# Fitting a nanobody to UPF0225 protein Jden_1581

How can a few loops satisfy greasy aromatic side chains, acidic groups and exposed backbone all at once? That is the problem posed by this site on UPF0225 protein Jden_1581, from Actinomycetes. Every structure and binding verdict here comes from computation, not experiment.

Target sequence, possibly a single domain: MTTPANRHLACPCGSSAPYIACCAPFHGHRATPLTPEQLMRSRYSAYTVGDIDYVRDTWHPDTRPDDLTLDDSLVWTRLRILDAPPVTGDTGYVTFRAHWRDGNARGSMTEQSRFVKVDGQWLYELGEVTQRVTT

Starting nanobody: QVQLQESGGGVVGPGGSLRLACAFSGRTARYLTMAWFRQTPGEERDFVAAISPSGAFTSYGDFVEGRFTITRDNAKNTVNLQMNFLKPEDTADYYCAAYRTGLGSPGERYWGQGTQVTVSS

Backbone model:
């Protein structure tokens, strides 16, 4: 959920730029991510602000869940990009760690995500979760 | 629509072995993390094992102590749990589960109907 005050705060994706100048243009359809890393950061930000339509629309239709919902009680607290090698043709990978909080429970997940470019647009295809930690 | 069906449960003596199988189907099922959980009456389901979509990454509950091995075969649309050195404490209903990759709700899972494992002399 995004308020006017939150738009001027640092983007949830961790780029150090304000949200309004980082991921908000992607969510408002004024820009399109040019790399798998940009797409990953914009999807993460969409999860944090509750933009389920952006998450769904940037998911490859062959792999997208039929019943996508967002958990309103779960708060994403940090994104770290661990690896984002140069793309090969229309395929790219990003490895990231995302941290979350749910009441007193905290955790993180690490995933190697595969992205594919379809008709000039990068889409999330699938991921290999390599680690999941709950504390 | 993801559908899961377990098989391979039964009765075995202590120290014995069983191999559980889960047949999965549905448009996106081969792209999901697959898992096994177990449940005794009156308790919540306990995590047993999970395996990533490619099969490259696995994880196990602490009580497994190296005794179980999870595998998957995406060509046959199955996930298996090889259970060795079974103890009476392993007696439970075992459930196959599937859940999505990526940033999603941790609570969204698809469940099978379960298969009973009984370890008794």
């Amino acid at each position: 959920m995004t308020t006017p005050a939150n738009r001027h705060l640092a983007c949830p994706c961790g780029s150090s730029a304000p949200y309004i100048a980082c991921c908000a243009p992607f969510h408002g359809h004024r820009a399109t991510p040019l790399t798998p890393e940009q797409l990953m950061r914009s999807r993460y930000s969409a999860y944090t602000v509750g933009d389920i339509d952006y998450v769904r629309d940037t998911w490859h239709p062959d792999t997208r869940p039929d019943d996508l919902t967002l958990d309103d009680s779960l708060v994403w607290t940090r994104l770290r990009i661990l690896d984002a090698p140069p793309v090969t043709g229309d395929t790219g990978y990003v490895t990231f760690r995302a941290h979350w909080r749910d009441g007193n429970a905290r955790g993180s997940m690490t995933e190697q995500s595969r992205f594919v470019k379809v008709d000039g647009q990068w889409l999330y295809e699938l991921g290999e979760v390599t680690q999941r930690v709950t504390t | 629509q993801v559908q899961l069906q377990e098989s391979g449960g039964g009765v075995v003596g202590p120290g014995g072995s069983l191999r559980l199988a889960c047949a999965f189907s549905g448009r996106t099922a081969r792209y999901l993390t697959m898992a096994w959980f177990r449940q005794t009456p009156g308790e919540e389901r306990d995590f047993v094992a999970a395996i990533s979509p490619s099969g490259a990454f696995t994880s196990y509950g602490d009580f497994v102590e190296g005794r179980f091995t999870i595998t998957r075969d995406n060509a046959k649309n199955t996930v298996n749990l090889q259970m060795n050195f079974l103890k009476p404490e392993d007696t439970a209903d075992y459930y196959c589960a599937a859940y999505r990759t990526g940033l999603g709700s941790p609570g969204e899972r698809y469940w099978g109907q379960g298969t009973q494992v009984t370890v008794s002399s």

Numbering runs sequentially along each chain rather than following an antibody scheme. The binder's CDR1 meets the target loop around D62, its CDR2 surrounds target E128, and its CDR3 sets L103 among target Y44, Y47, W76 and F96.

A script chooses the changes, all in the binder. Each mutant is built on and compared with the reference, the best design so far.

## P53->L/P106->L

Following P53->L/P106->L, the complex shows greatly improved predicted binding. In CDR3, proline 106 meets only target L74, whereas leucine also reaches W76 and W100. In CDR2, proline 53 rests against target E128, while leucine merely grazes it and G127. Broader hydrophobic contact may help, but neither change is isolated. This mutant becomes the reference.

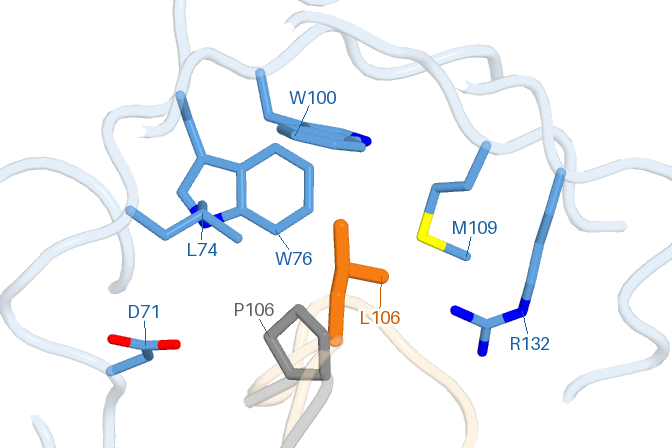
P106->L near target L74, W76 and W100, with the old side chain gray, the new one orange and target residues blue. These views use one predicted model apiece and draw its polar contacts as dashes; the discussion ignores those that don't recur across predictions.

## F57->W

In terms of predicted binding, F57->W makes the binder far inferior to the reference. Phenylalanine in CDR2 lies across target E128 and T130; tryptophan keeps only T130, and binder T101 loses its hold on target Y124 and G127. The larger ring presumably fits this strand poorly, and F57 stays.

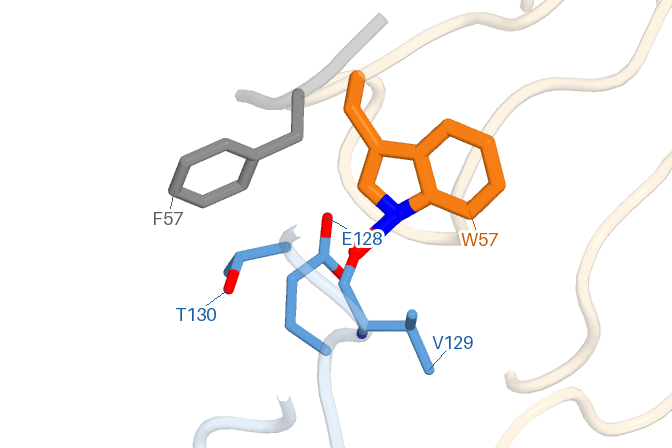
F57->W beside target E128, V129 and T130.

## T101->S

For T101->S, the predicted call is little effect on binding. This CDR3 threonine hydrogen-bonds to target Y124 and touches G127, while serine only brushes W59. New hydrogen bonds from binder S105 to target R132 may compensate. The reference stands.

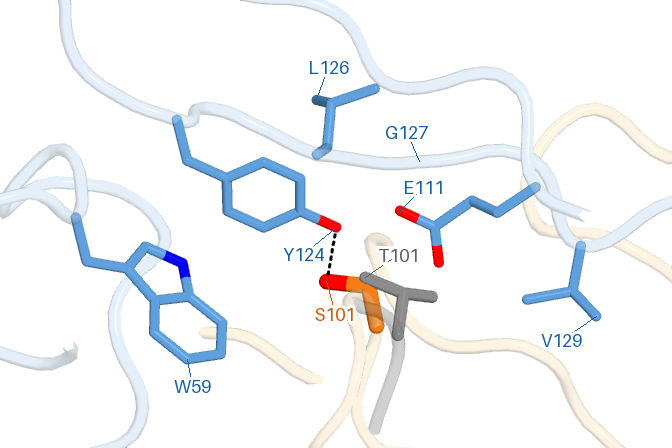
T101->S near target W59, Y124 and G127.

## T101->S/S105->F/L106->P

By the model's account, T101->S/S105->F/L106->P appears neutral. Serine 101 keeps the bond to target Y124 this time, and neither residue at 105 finds a lasting partner. Proline 106 reaches target L74, W76 and W100 just as leucine does, so these contacts do not require leucine. Nothing is carried forward.

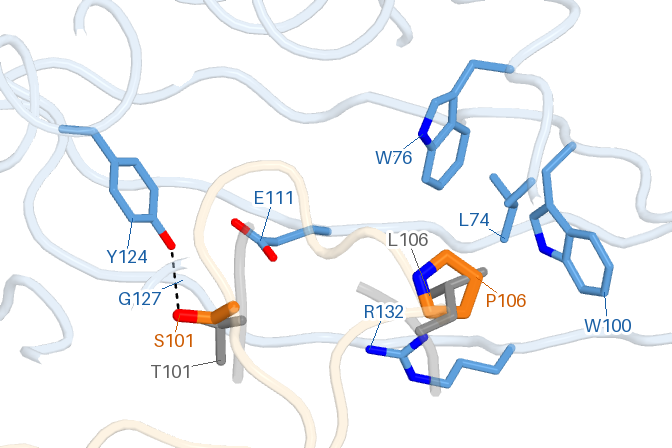
L106->P and T101->S with target L74, W76, W100 and Y124.

## L53->P/L103->F

Introduced into the binder, L53->P/L103->F lowers the predicted affinity. Phenylalanine 103 keeps leucine's aromatic neighbors but trades target M40 for A98, M109 and a backbone bond to E111. Proline 53, like leucine, only skims E128. The binder repositions, losing contact with target T63, P65 and L68. The ring may force that movement, though either change could be responsible. Both are dropped.

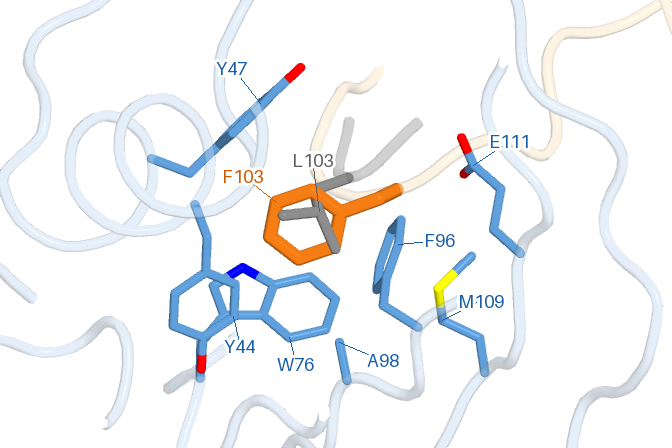
L103->F among target Y44, Y47, W76 and F96.

## T101->Y/L103->Y

In a word, the prediction for T101->Y/L103->Y is worse. Tyrosine 101 leaves target Y124 and G127 for M109, V129 and R132. Tyrosine 103 gains a backbone bond to target Y47 but loses W76. The rings may be too bulky to preserve the loop's fit, and neither is kept.

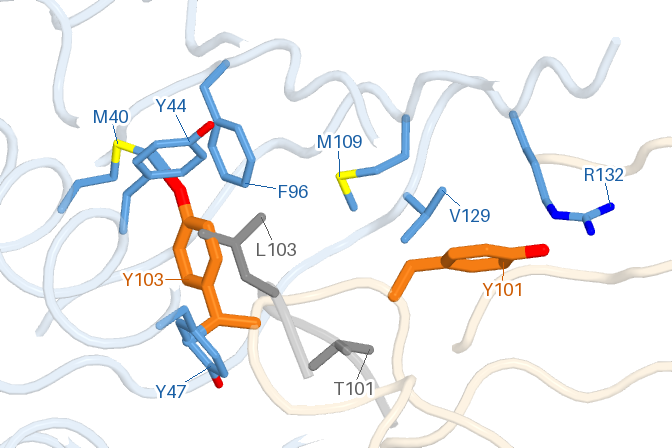
L103->Y and T101->Y with target M40, Y44, Y47, M109 and R132.

## G102->R/L103->M/Y110->I

Following G102->R/L103->M/Y110->I, modelled binding is severely impaired. In CDR3, glycine 102 makes backbone hydrogen bonds to target E111 and Y124; arginine loses them and leans on W59. Methionine 103 retains the aromatic contacts, but isoleucine 110 cannot replace tyrosine's hydrogen bond to target D67. The lost polar contacts are a plausible cause, and the reference holds.

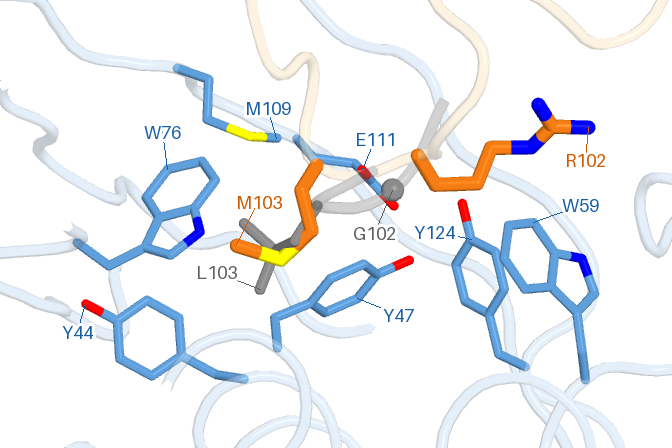
L103->M and G102->R near target Y44, W59, E111 and Y124.

## G102->N

For binding the target, G102->N is predicted to make the binder superior to the reference. Asparagine preserves glycine's backbone bonds to target E111 and Y124, adds hydrogen bonds to R43 and S113, and nestles against M40 and Y124. Its compact amide, both donor and acceptor, seems to fill a partly polar space that glycine leaves empty. This mutant becomes the reference.

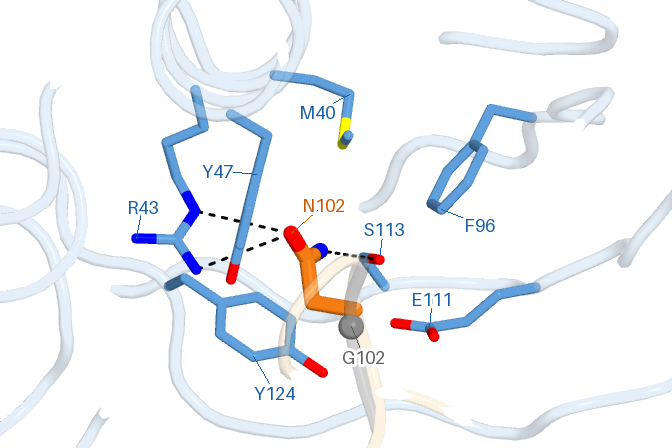
G102->N with target M40, R43, E111, S113 and Y124.

## S54->G/N102->F

For S54->G/N102->F, the predicted call is sharply reduced binding. The model cannot place this mutant reliably, so its contacts are unknown. Glycine lacks the hydroxyl that S54 offers target E128, and phenylalanine cannot make the amide's bonds to R43 and S113. Either loss could matter, and both changes are discarded.

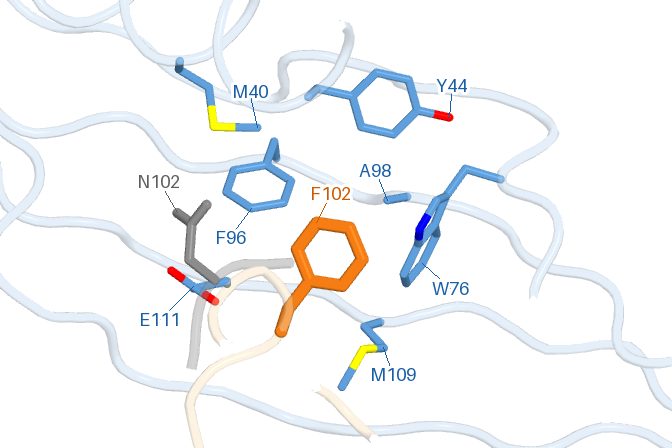
N102->F with target M40, Y44, F96 and E111.

## L103->W/L106->D/R109->I

According to the model, L103->W/L106->D/R109->I appears to compromise binding badly. No dependable arrangement emerges. Tryptophan may overfill leucine's aromatic pocket, while aspartate puts a charge where L106 meets the nonpolar target L74 and W76. Binder R109, in CDR3, has no lasting contact to lose. The reference remains.

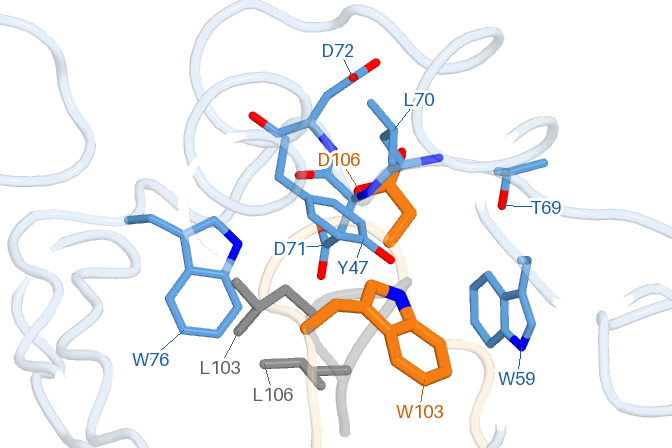
L103->W and L106->D, laid onto the earlier design's pose, near target Y47, D71 and W76.

## E108->I

Introduced alone, E108->I weakens the computed affinity. Neither side chain at this CDR3 position holds on to the target, so direct contacts do not explain the result. Elsewhere, binder N102 switches a hydrogen bond from target S113 to E111, and binder G104 loses its bond to target Y47, hinting at an indirect effect on the loop. E108 stays.

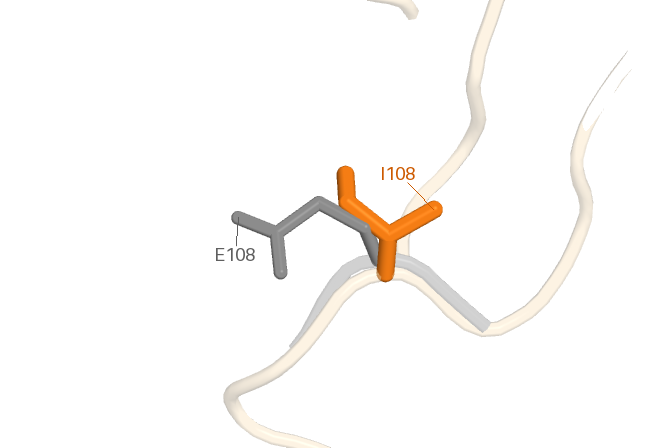
E108->I, with no target residue close enough to draw.

## R27->K/N102->G/L103->F

Summed up, R27->K/N102->G/L103->F is predicted to be much worse. In CDR1, arginine bonds to the backbone of target P61, D62 and R64 and forms a salt bridge with D66. Lysine merely touches D62, so positive charge alone seems insufficient. Glycine 102 gives up asparagine's hydrogen bonds, and phenylalanine 103 again accompanies a displaced binder. The blame cannot be divided, and nothing is kept.

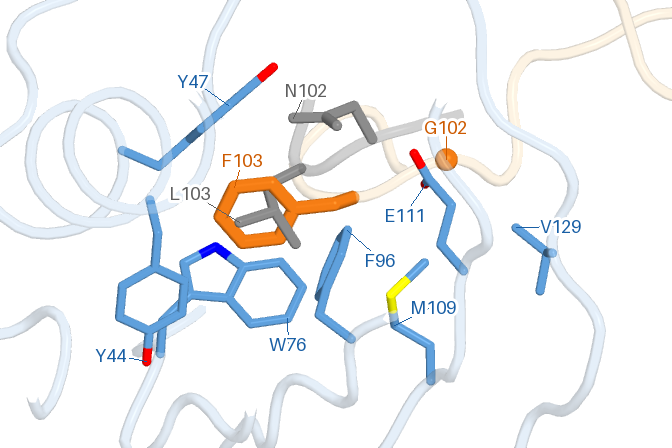
L103->F and N102->G with target Y44, Y47, M109 and E111.

## T33->D/S52->M/T101->Y

Following T33->D/S52->M/T101->Y, expected binding falls steeply. The placement is too uncertain to read contacts from. Aspartate adds charge where CDR1's T33 brushes target V129, methionine removes the CDR2 hydroxyl bonded to target E128, and tyrosine adds bulk beside target G127. Any could contribute, and the reference stands.

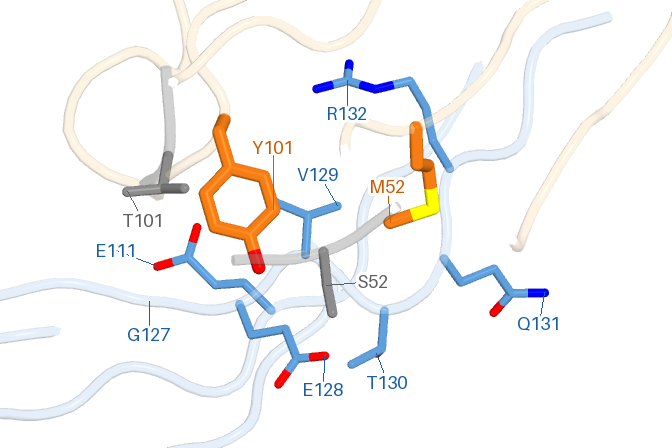
T101->Y and S52->M near target G127, E128 and V129.

## S52->H/L53->K/L103->V

In predicted binding, S52->H/L53->K/L103->V leaves the binder far below the reference. No trustworthy complex results. Histidine may not reproduce serine's bond to target E128, lysine puts a charge where L53 now meets target L126, and valine may be too short for the aromatic pocket. None is retained.

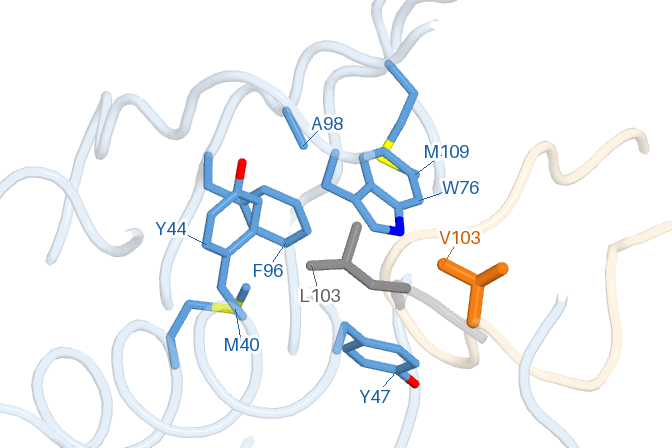
L103->V among target M40, Y44, Y47, W76 and F96.

## S52->H/L103->I

For S52->H/L103->I, the predicted call is much weaker binding. The model again finds no convincing placement. Isoleucine matches leucine's size but branches nearer the backbone, which may suit the pocket poorly. Histidine 52, shared with the previous mutant, could equally explain both results. The reference is unchanged.

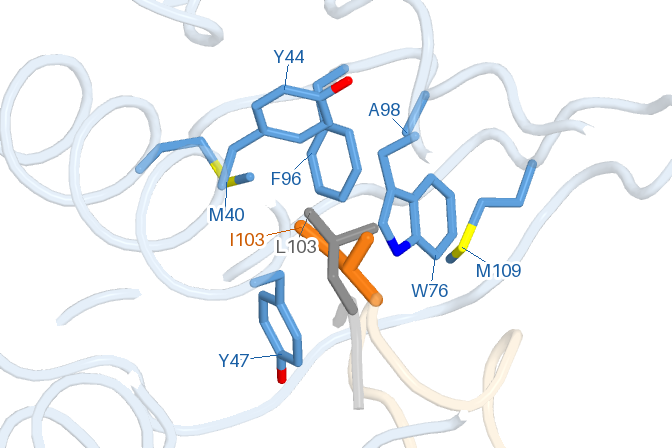
L103->I among target Y44, Y47, W76 and F96.

## G104->A/L106->P/E108->I

As modelled, G104->A/L106->P/E108->I appears to boost binding. Position 104, in CDR3, exchanges a backbone bond to target Y47 for one to the backbone of D71. Proline 106 keeps target L74 and W76, regains W100 and bonds through its backbone to R132. Isoleucine 108 still has no stable partner. Since E108->I alone is predicted to hurt, context evidently matters, perhaps through a reshaped loop. This mutant becomes the reference.

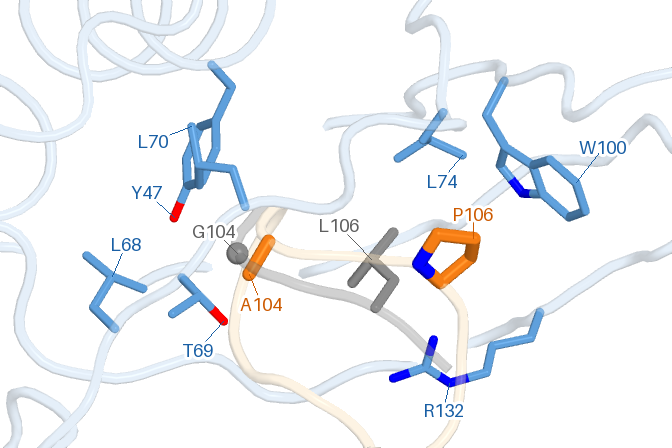
L106->P and G104->A near target Y47, L74, W100 and R132.

## The resulting design

That last mutant is the best overall, with a confidently modelled interface and far better predicted binding than the start. It carries P53->L/G102->N/G104->A/E108->I, with proline restored at 106.

Final sequence: QVQLQESGGGVVGPGGSLRLACAFSGRTARYLTMAWFRQTPGEERDFVAAISLSGAFTSYGDFVEGRFTITRDNAKNTVNLQMNFLKPEDTADYYCAAYRTNLASPGIRYWGQGTQVTVSS

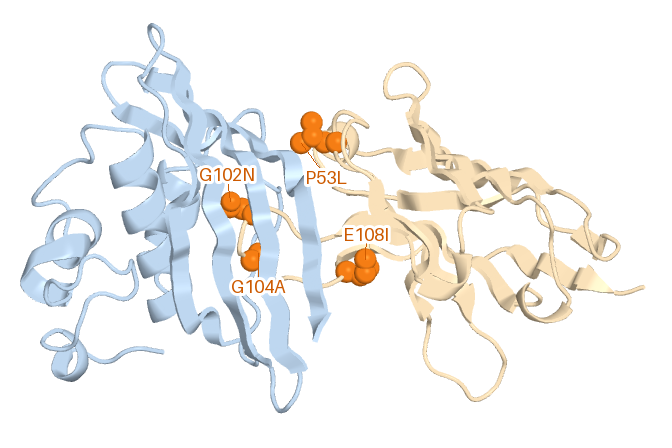
The final complex, target pale blue and binder pale orange, with side chains that differ from the start as orange spheres.

## What this target wants

The predictions favor a CDR3 that pairs a compact polar residue with a hydrophobic anchor. Binder N102 supplies an amide that, in the final design, bonds to target R43, Y47 and E111. Binder L103 fills the pocket of target Y44, Y47, W76 and F96. Every mutant replacing it fares worse, although each carries other changes too. Proline or leucine at binder 106 covers target L74, W76 and W100, and a small threonine or serine suits binder 101.

Around this core, they favor binder R27 at the target's P61–D66 loop, small hydroxyls at binder 52 and 54 for target E128, and F57 across target E128 and T130. Binder L53, A104 and I108 are supported only in combination with other changes.

The predictions disfavor tryptophan at binder 57 and isoleucine at 108 on its own. Less certainly, they argue against bulky side chains at binder 52, 101 and 102, aromatic rings at 103, and negative charge at 106.